# Designing a minibinder against a DUF5615 domain-containing protein

The target was a bacterial DUF5615 domain-containing protein.

Target sequence: MTERYLANENFPGEMVRQLRNQGNDVLYAAESLVGSSDQAILDTALSQDRVVLTFDRDFGELVFRHRTPPASGIVLFRPGALSPNALLSFLQDFFASNPTVRNFFTVASPGQFRQVSLSDRRDAPL

Starting binder: SEEDLDREMRSMLESALRSFIEDLRAGRVSAEELAAFRSRLEAFGREWPEDSVLVEYAEALRRREAARAGEAQ

Structure prediction before any mutation:
């Protein structure tokens, strides 16, 4: 199963390359959105129906308080202090586990994650 | 650890809710925006039902409803 992502500027380029090789559609902010504000990046992700990949805590706050329901999702990675190789392994393991991330606020650390819905099934009972 | 992740997520989402409540109190939130936000508040309340931000939101909402009822006169 493939997905549509927006990887924020600090997301490792090697992981972007691997995700693309696996067939995912990844928009990488370091390539296309250099200098954009967090709100502009969020607006782009929503308009293009992309799940955001970021390490930026402030992004999580912005997404959650967004005044309209987003159709996308966000994964906030909280690796702690990891070497570059350990960071890449953490990210590889997360994507290999293939959790459902669309429509969720996901916070992930090595070996675990938590999710809160960005939208509500009650609003769409079927 | 799981406790650290939970605490970090709660702190983040609590901060976002307070920012929204400030906008709500200031009259900067449309009815459409409020309706769209309710599911996120409900999701937060399911996870952290004891959080004081839920009381703050309920009070802000009550004051908004009272003000709108007064304006309809």
């Amino acid at each position: 199963m493939t997905e549509r992502y927006l990887a924020n500027e600090n997301f490792p380029g090697e992981m972007v390359r691997q995700l693309r090789n696996q067939g995912n559609d990844v928009l990488y902010a370091a390539e296309s959105l250099v200098g954009s504000s967090d709100q502009a990046i969020l607006d782009t992700a929503l308009s293009q129906d992309r799940v955001v990949l970021t390490f930026d805590r402030d992004f999580g706050e912005l997404v959650f308080r967004h005044r309209t329901p987003p159709a996308s999702g966000i994964v906030l990675f909280r690796p702690g202090a990891l070497s570059p190789n350990a960071l890449l392994s953490f990210l590889q393991d997360f994507f290999a586990s293939n959790p459902t991330v669309r429509n969720f606020f996901t916070v992930a650390s090595p070996g675990q994650f938590r999710q809160v819905s960005l939208s509500d099934r009650r609003d769409a009972p079927l | 650890s799981e406790e650290d992740l939970d605490r970090e997520m709660r702190s983040m989402l609590e901060s976002a809710l307070r920012s929204f409540i400030e906008d709500l109190r200031a009259g900067r939130v449309s009815a459409e925006e409020l309706a769209a936000f309710r599911s996120r508040l409900e999701a937060f309340g399911r996870e952290w039902p004891e959080d004081s931000v839920l009381v703050e939101y309920a009070e802000a909402l009550r004051r908004r409803e009272a003000a709108r009822a007064g304006e309809a006169q």

Nothing was measured in the laboratory: every structure and every effect described here was a computational prediction.

## The two helices facing the target

The first design introduced M12→V/F37→H/R40→Q and was expected to be a weaker binder than the reference, meaning the best design so far, here the starting sequence. Binder V12 gave up methionine's contacts with target E61 and L76 while gaining G60. Binder H37 formed a hydrogen bond to the target's F64 backbone, but Q40 lacked arginine's bonds to the backbone of F64 and H66. The losses may have outweighed the gain, and none of the mutations was kept.

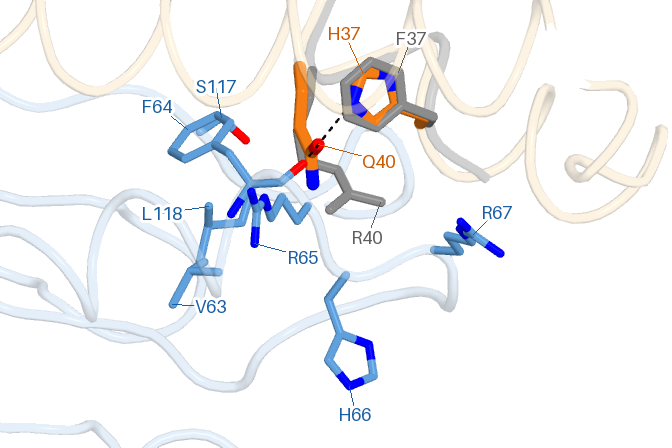
R40→Q and F37→H near target F64, R65 and H66, with old side chains in gray, new ones in orange and target residues in blue. Each close-up shows one of several predicted models, with close polar atoms joined by dashes; the discussion ignores those that don't recur across predictions.

L5→W was predicted to impair binding severely. In the binder's first helix, L5 had rested against target V107, Q112, F113 and R114. With tryptophan, the binder could not be placed reliably on the target, so there were no new contacts to interpret. The indole ring was perhaps too large for the leucine site.

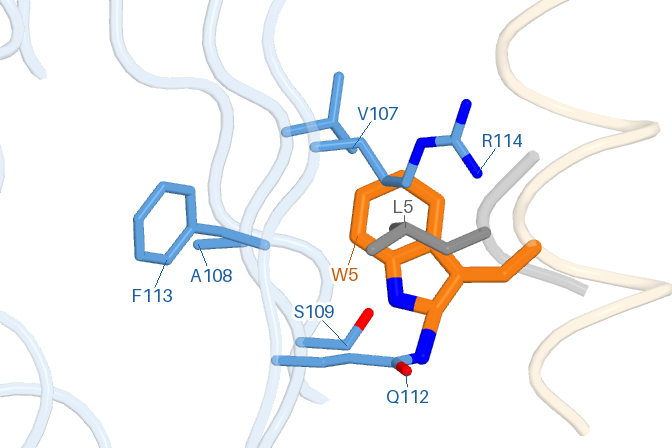
L5→W beside target V107, Q112, F113 and R114.

The calculation favored A16→G/S19→R/F37→H, and this design became the reference. Binder A16 had lain against target E61 and F64, which glycine only grazed. Binder R19 replaced serine's hydrogen bond to target R65 with a salt bridge to E61, although it also sat against the like-charged R65. In the second helix, H37 traded phenylalanine's contact with target R65 for a hydrogen bond to the F64 backbone. Binder L13, S15 and F20 gained contacts, while R40 lost its bond to target F64 and its contact with L118. Removing the methyl group at position 16 may have let the helix settle closer, but no single mutation could be credited.

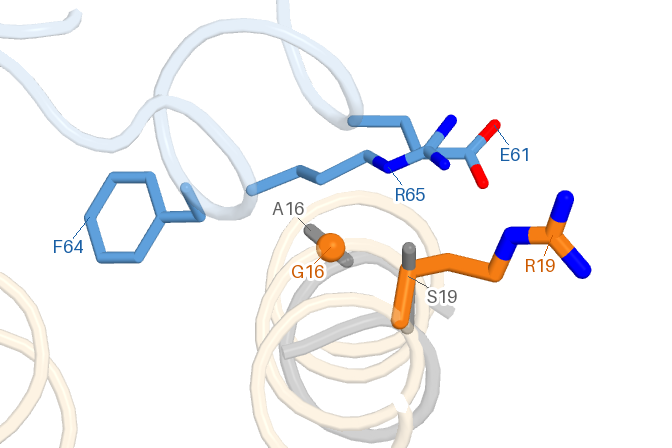
A16→G and S19→R with target E61, F64 and R65.

## Binder positions 12 and 40

Made on this new reference, M12→V/R40→Q/E47→R was disfavored by the calculation. Binder V12 did not reach target L76. Binder R40 had donated hydrogen bonds to the target backbone at V63, H66 and T68, whereas glutamine retained only the bond to V63. The charge reversal at position 47 removed a contact with target V116 and put arginine near target R114, where repulsion was likely.

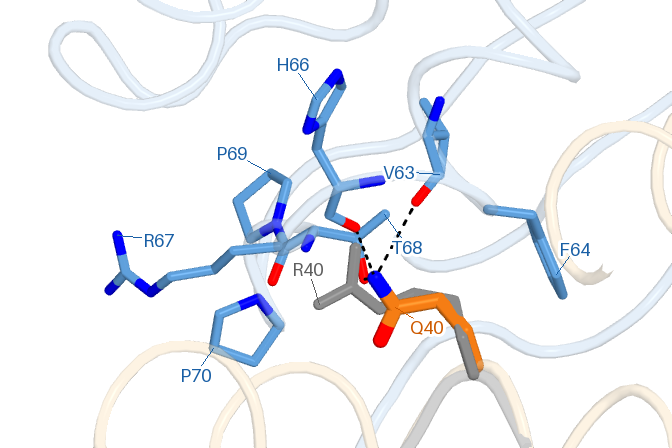
R40→Q beside target V63, F64, H66 and T68.

M12→V alone was predicted to impair binding. Methionine had spanned target R57 and L76, while valine touched R57, G60 and F105 but missed L76. Binder L13 also lost its contact with target G60. The result suggested that the site suited a long, flexible side chain better than a short, β-branched one, which is also less at home in a helix.

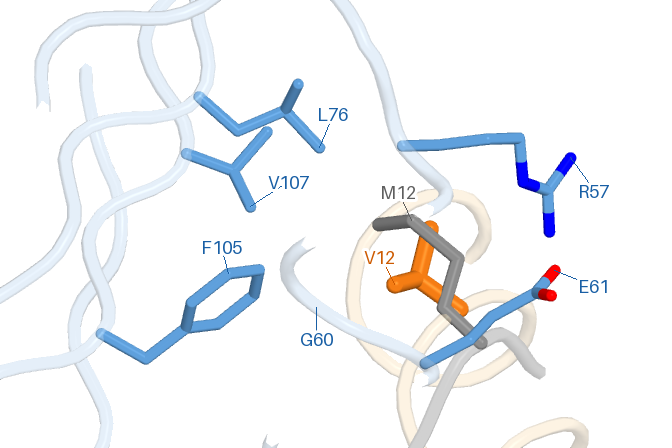
M12→V among target R57, G60, L76 and F105.

The design carrying M12→V/R40→Q/L41→S was expected to be a weaker binder. Valine again missed target L76, and binder Q40 lay against target F64 without any of arginine's backbone hydrogen bonds. Neither leucine nor serine at position 41 touched the target consistently. Because M12→V was unfavorable by itself, the cost of the other mutations remained uncertain.

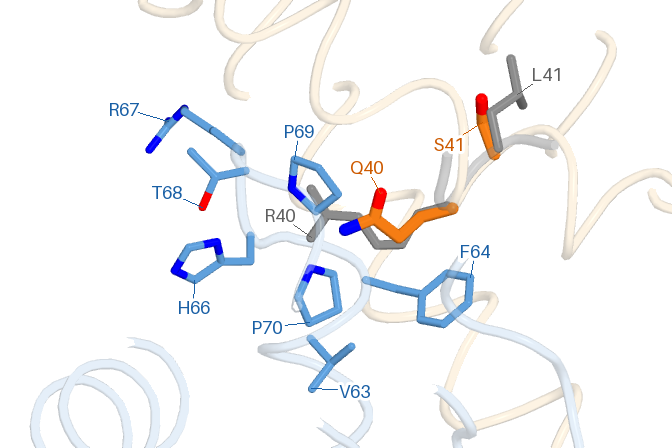
R40→Q and L41→S, shown with target V63, F64, H66 and T68.

## The middle of the first helix, and the third helix

L13→M/G16→Q/F20→D was strongly disfavored by the calculation. In the reference, binder L13 had nestled among target G60, F64, F105 and V116, G16 had skimmed E61, F64 and R65, and F20 had leaned on R65 and R67. No trustworthy arrangement of the new complex emerged. Crowding at position 16 and loss of the aromatic ring at position 20 were plausible causes, but neither was tested separately.

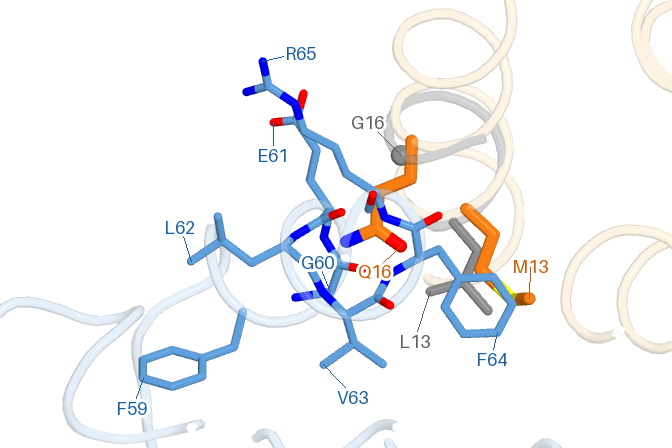
L13→M and G16→Q near target G60, E61, F64 and R65, with the variant laid onto the earlier design's pose.

In the binder's third helix, R64→E was predicted to impair binding. Neither side chain made a lasting contact with the target, so local contacts did not explain the result. Elsewhere, binder R19 lost its salt bridge to target E61 and binder R28 its backbone hydrogen bond to target R67, hinting at an indirect effect.

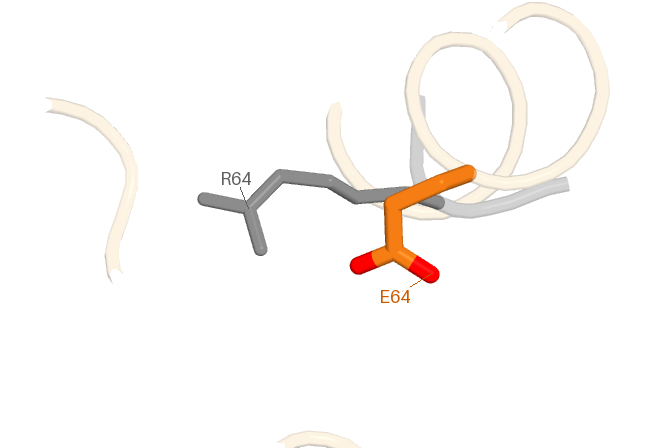
R64→E in the binder, with no target residue close enough to be drawn.

L17→I left predicted binding essentially unchanged, and the reference kept leucine. Both isomers contacted target F64, and binder M12 gained a contact with target G60. This edge of the aromatic ring apparently accepted either shape of aliphatic side chain.

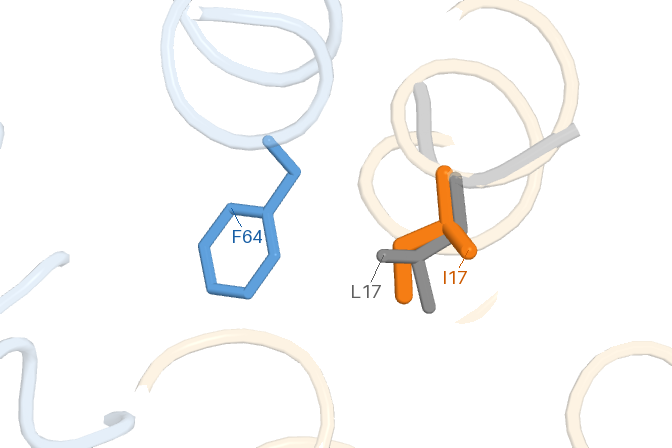
L17→I next to target F64.

## The N-terminus and the second helix

With S1→Q/R40→F/E42→H, the design was expected to be a weaker binder. Position 1 only brushed target Q112 before and after. Binder H42 removed a like-charge pairing with target D120 but formed no steady contact in its place. Binder F40 lay against target V63, F64 and L118, yet a phenyl ring could not supply arginine's hydrogen bonds to the backbone. That loss was a likely contributor, as was the loss of binder E2's backbone bond to target Q112.

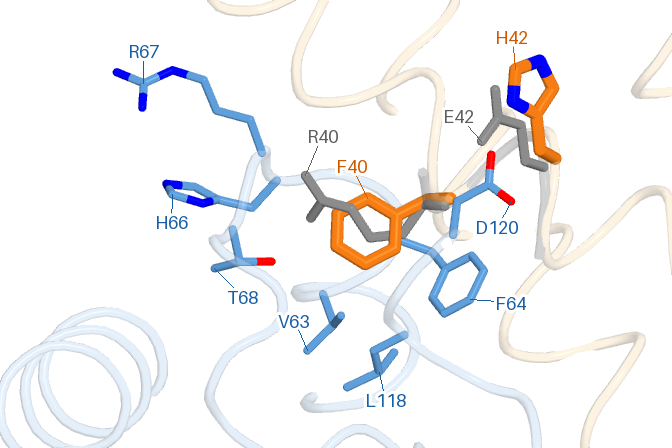
R40→F and E42→H with target V63, F64, L118 and D120.

The calculation heavily disfavored L17→A/A36→D/E42→N. Binder A17 still touched target F64, though with less hydrophobic surface to offer. Binder D36 met target R67 more closely than alanine had, without forming a salt bridge, and N42 turned the like-charge pairing with target D120 into a hydrogen bond. Meanwhile, binder F20 and D23 no longer rested against R67. The new polar contacts may have been poor compensation for a smaller residue 17 and a disturbed R67 site.

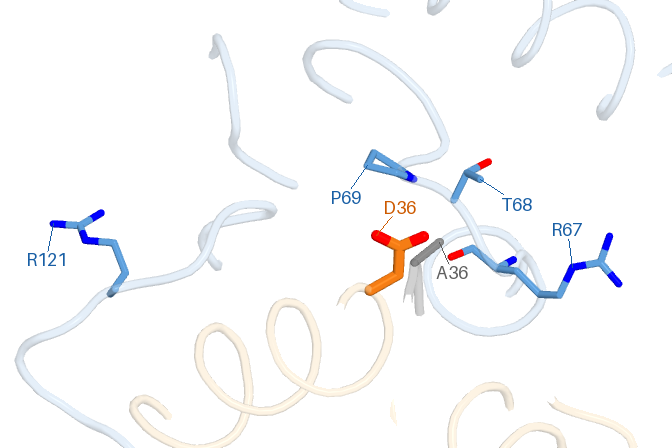
A36→D near target R67, T68 and P69.

L5→W, now made on the reference containing G16, R19 and H37, was predicted to impair binding. This time the complex could be modelled. Tryptophan lay against target R78 instead of leucine's partners Q112, F113 and R114. Binder E8 no longer rested on R78, and binder E2 lost its backbone bond to Q112. Both tryptophan designs were consistent with a site too small for the ring.

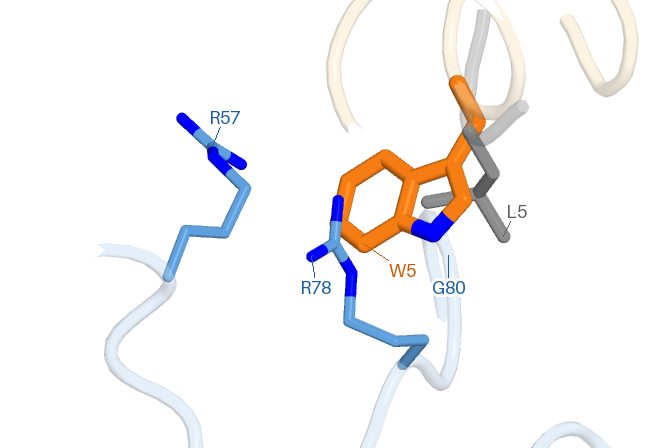
L5→W with target R57, R78 and G80, the old binder laid onto the new pose.

S39→K was expected to give a much weaker binder. Serine had made glancing contact with target L118 and D120, and lysine made similarly light contact with R67. Farther away, binder L13 lost target G60 and F105, and binder L17 lost F64. A positive charge near R67 may have shifted the binder, although such light local contacts hardly accounted for the size of the effect.

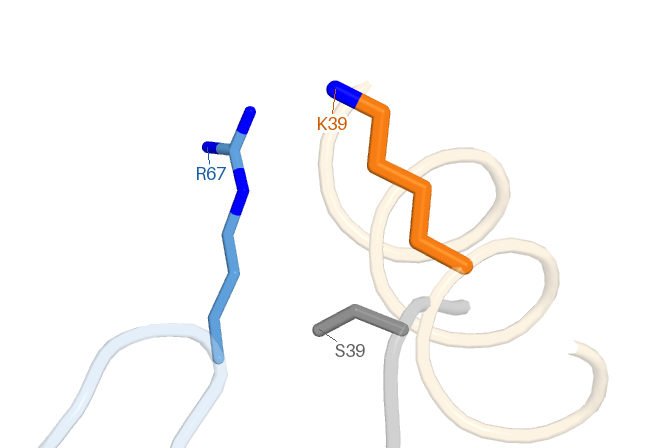
S39→K near target R67, the old binder laid onto the new pose.

## Around target F64 and V116

F44→I was predicted to improve binding and was carried into the new reference. Phenylalanine had only grazed target F64, whereas isoleucine sat firmly against both F64 and V116. The first helix adjusted too: binder M9 reached target F64, M12 reached G60, and S11 bonded to R57. In exchange, binder L13 lost target G60 and F105, and S15 lost a hydrogen bond to E61. The compact, branched side chain seemed to fit this hydrophobic patch better than the ring.

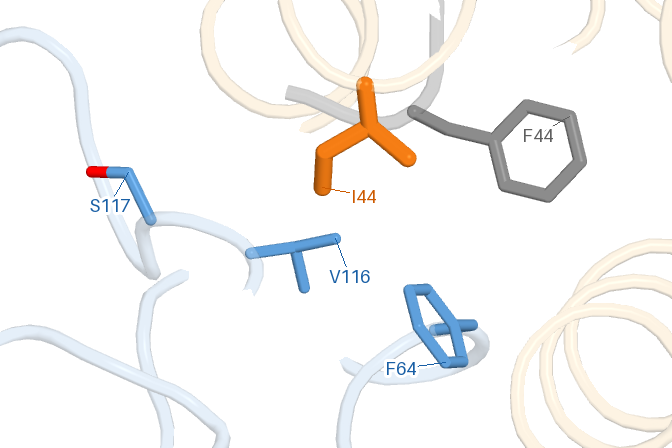
F44→I with target F64, V116 and S117.

At the same position, I44→L was strongly disfavored by the calculation. Leucine kept the contact with target F64 but lost V116, and binder R40 slipped away from target P69. Since leucine and isoleucine are the same size, shape was the probable cause. Of the residues tried here, only isoleucine bridged F64 and V116.

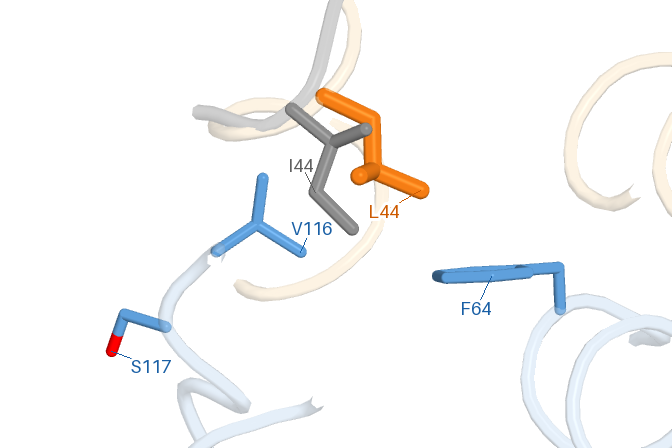
I44→L with target F64, V116 and S117.

S15→A/L17→G/R40→K was predicted to impair binding greatly. Binder A15 preserved serine's contact with target E61, and position 17 stayed at the fringe of target F64, although a second consecutive glycine could have destabilized the helix. Binder K40 retained the positive charge but lost arginine's hydrogen bonds to the target backbone at V63 and H66. Binder M9 and M12 also lost target F64. Charge alone seemed unable to reproduce the contacts of the guanidinium group.

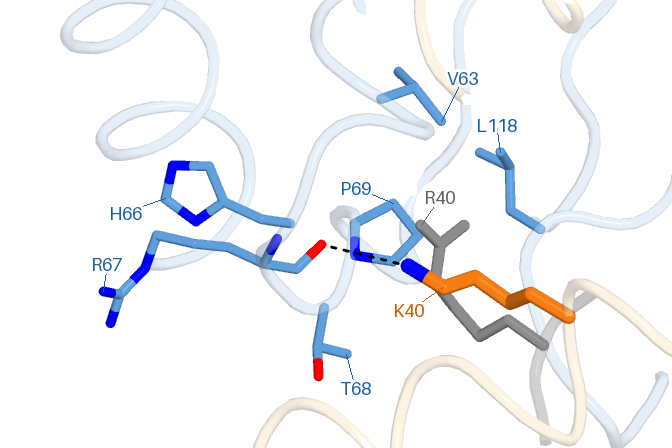
R40→K among target V63, H66, P69 and L118.

The G16→W/R19→S/R40→E design was expected to be a far weaker binder. Its position on the target was too uncertain to analyze, leaving only the old contacts as a guide. Tryptophan added bulk where glycine had passed close to target E61, F64 and R65, and serine shortened a side chain that had lain along R65. Glutamate could not donate the hydrogen bonds that binder R40 had made. Any of these could have contributed.

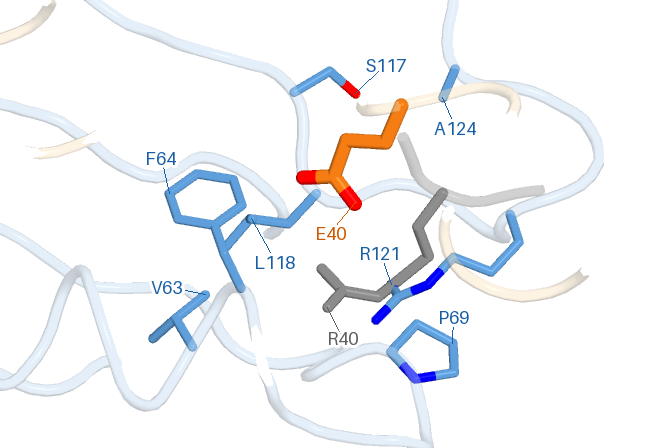
R40→E near target V63, F64, P69 and L118.

The calculation sharply disfavored M9→Q/L13→F/R40→L. Binder M9 had stretched across target F64, F105, V107, R114, Q115 and V116, while glutamine touched only V107 and bonded to R114. Binder F13 added target F105 and V116 to leucine's contact with F64. Binder L40 met target V63 and F64 but made no backbone bonds, and M12 lost target E61 and F64. The larger ring at position 13 apparently could not offset a polar residue 9 and a nonpolar residue 40.

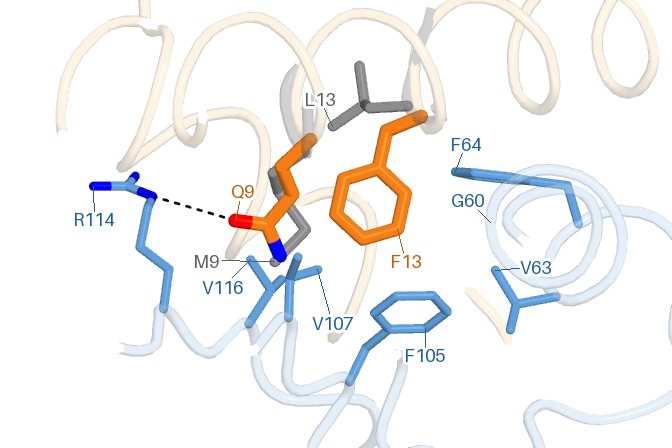
M9→Q and L13→F among target F64, F105, V107, R114 and V116.

## The interface as a whole

The best design carried A16→G/S19→R/F37→H/F44→I. It was expected to be a much stronger binder than the starting sequence, and its interface was predicted with confidence.

Final binder: SEEDLDREMRSMLESGLRRFIEDLRAGRVSAEELAAHRSRLEAIGREWPEDSVLVEYAEALRRREAARAGEAQ

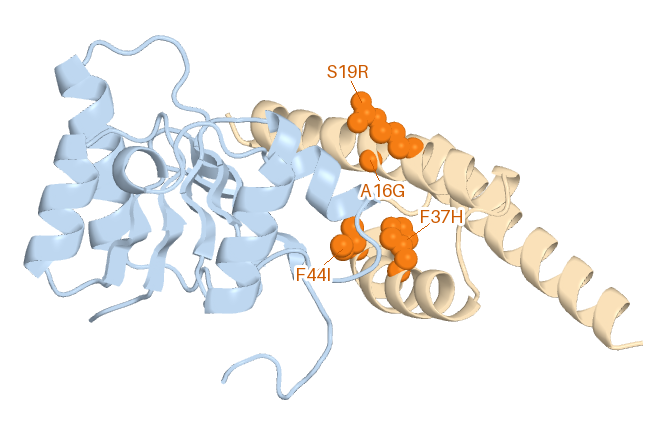
The whole final complex, with the target in pale blue, the binder in pale orange and the side chains that differ from the start as orange spheres.

The predictions favored a binder that covered the target's hydrophobic surface around F64, F105, V107 and V116 with closely fitting side chains. These were leucine at binder position 5, long and flexible methionines at 9 and 12, and isoleucine at 44. Single mutations supported the choices at 5, 12 and 44, whereas the case for M9 rested on its contacts and one combined design. Position 17 accepted leucine or isoleucine, and position 16 appeared to need a small residue.

Beside this patch, the predictions favored hydrogen-bond donors facing the target backbone from V63 to H66, supplied by binder H37 and R40. Every design that replaced R40 was disfavored, although each also carried other mutations. Acidic binder residues met the target's arginines around the rim: D6 and E47 paired with R114, E8 with R57 and R78, D23 with R65 and R67, and E33 with R67.

The calculations argued against tryptophan at binder position 5, valine at 12, lysine at 39, leucine at 44 and, for unclear reasons, glutamate at 64. With less certainty, they also discouraged a polar residue at 9, bulk at 16, very small residues at 17 and a positive charge facing target R114.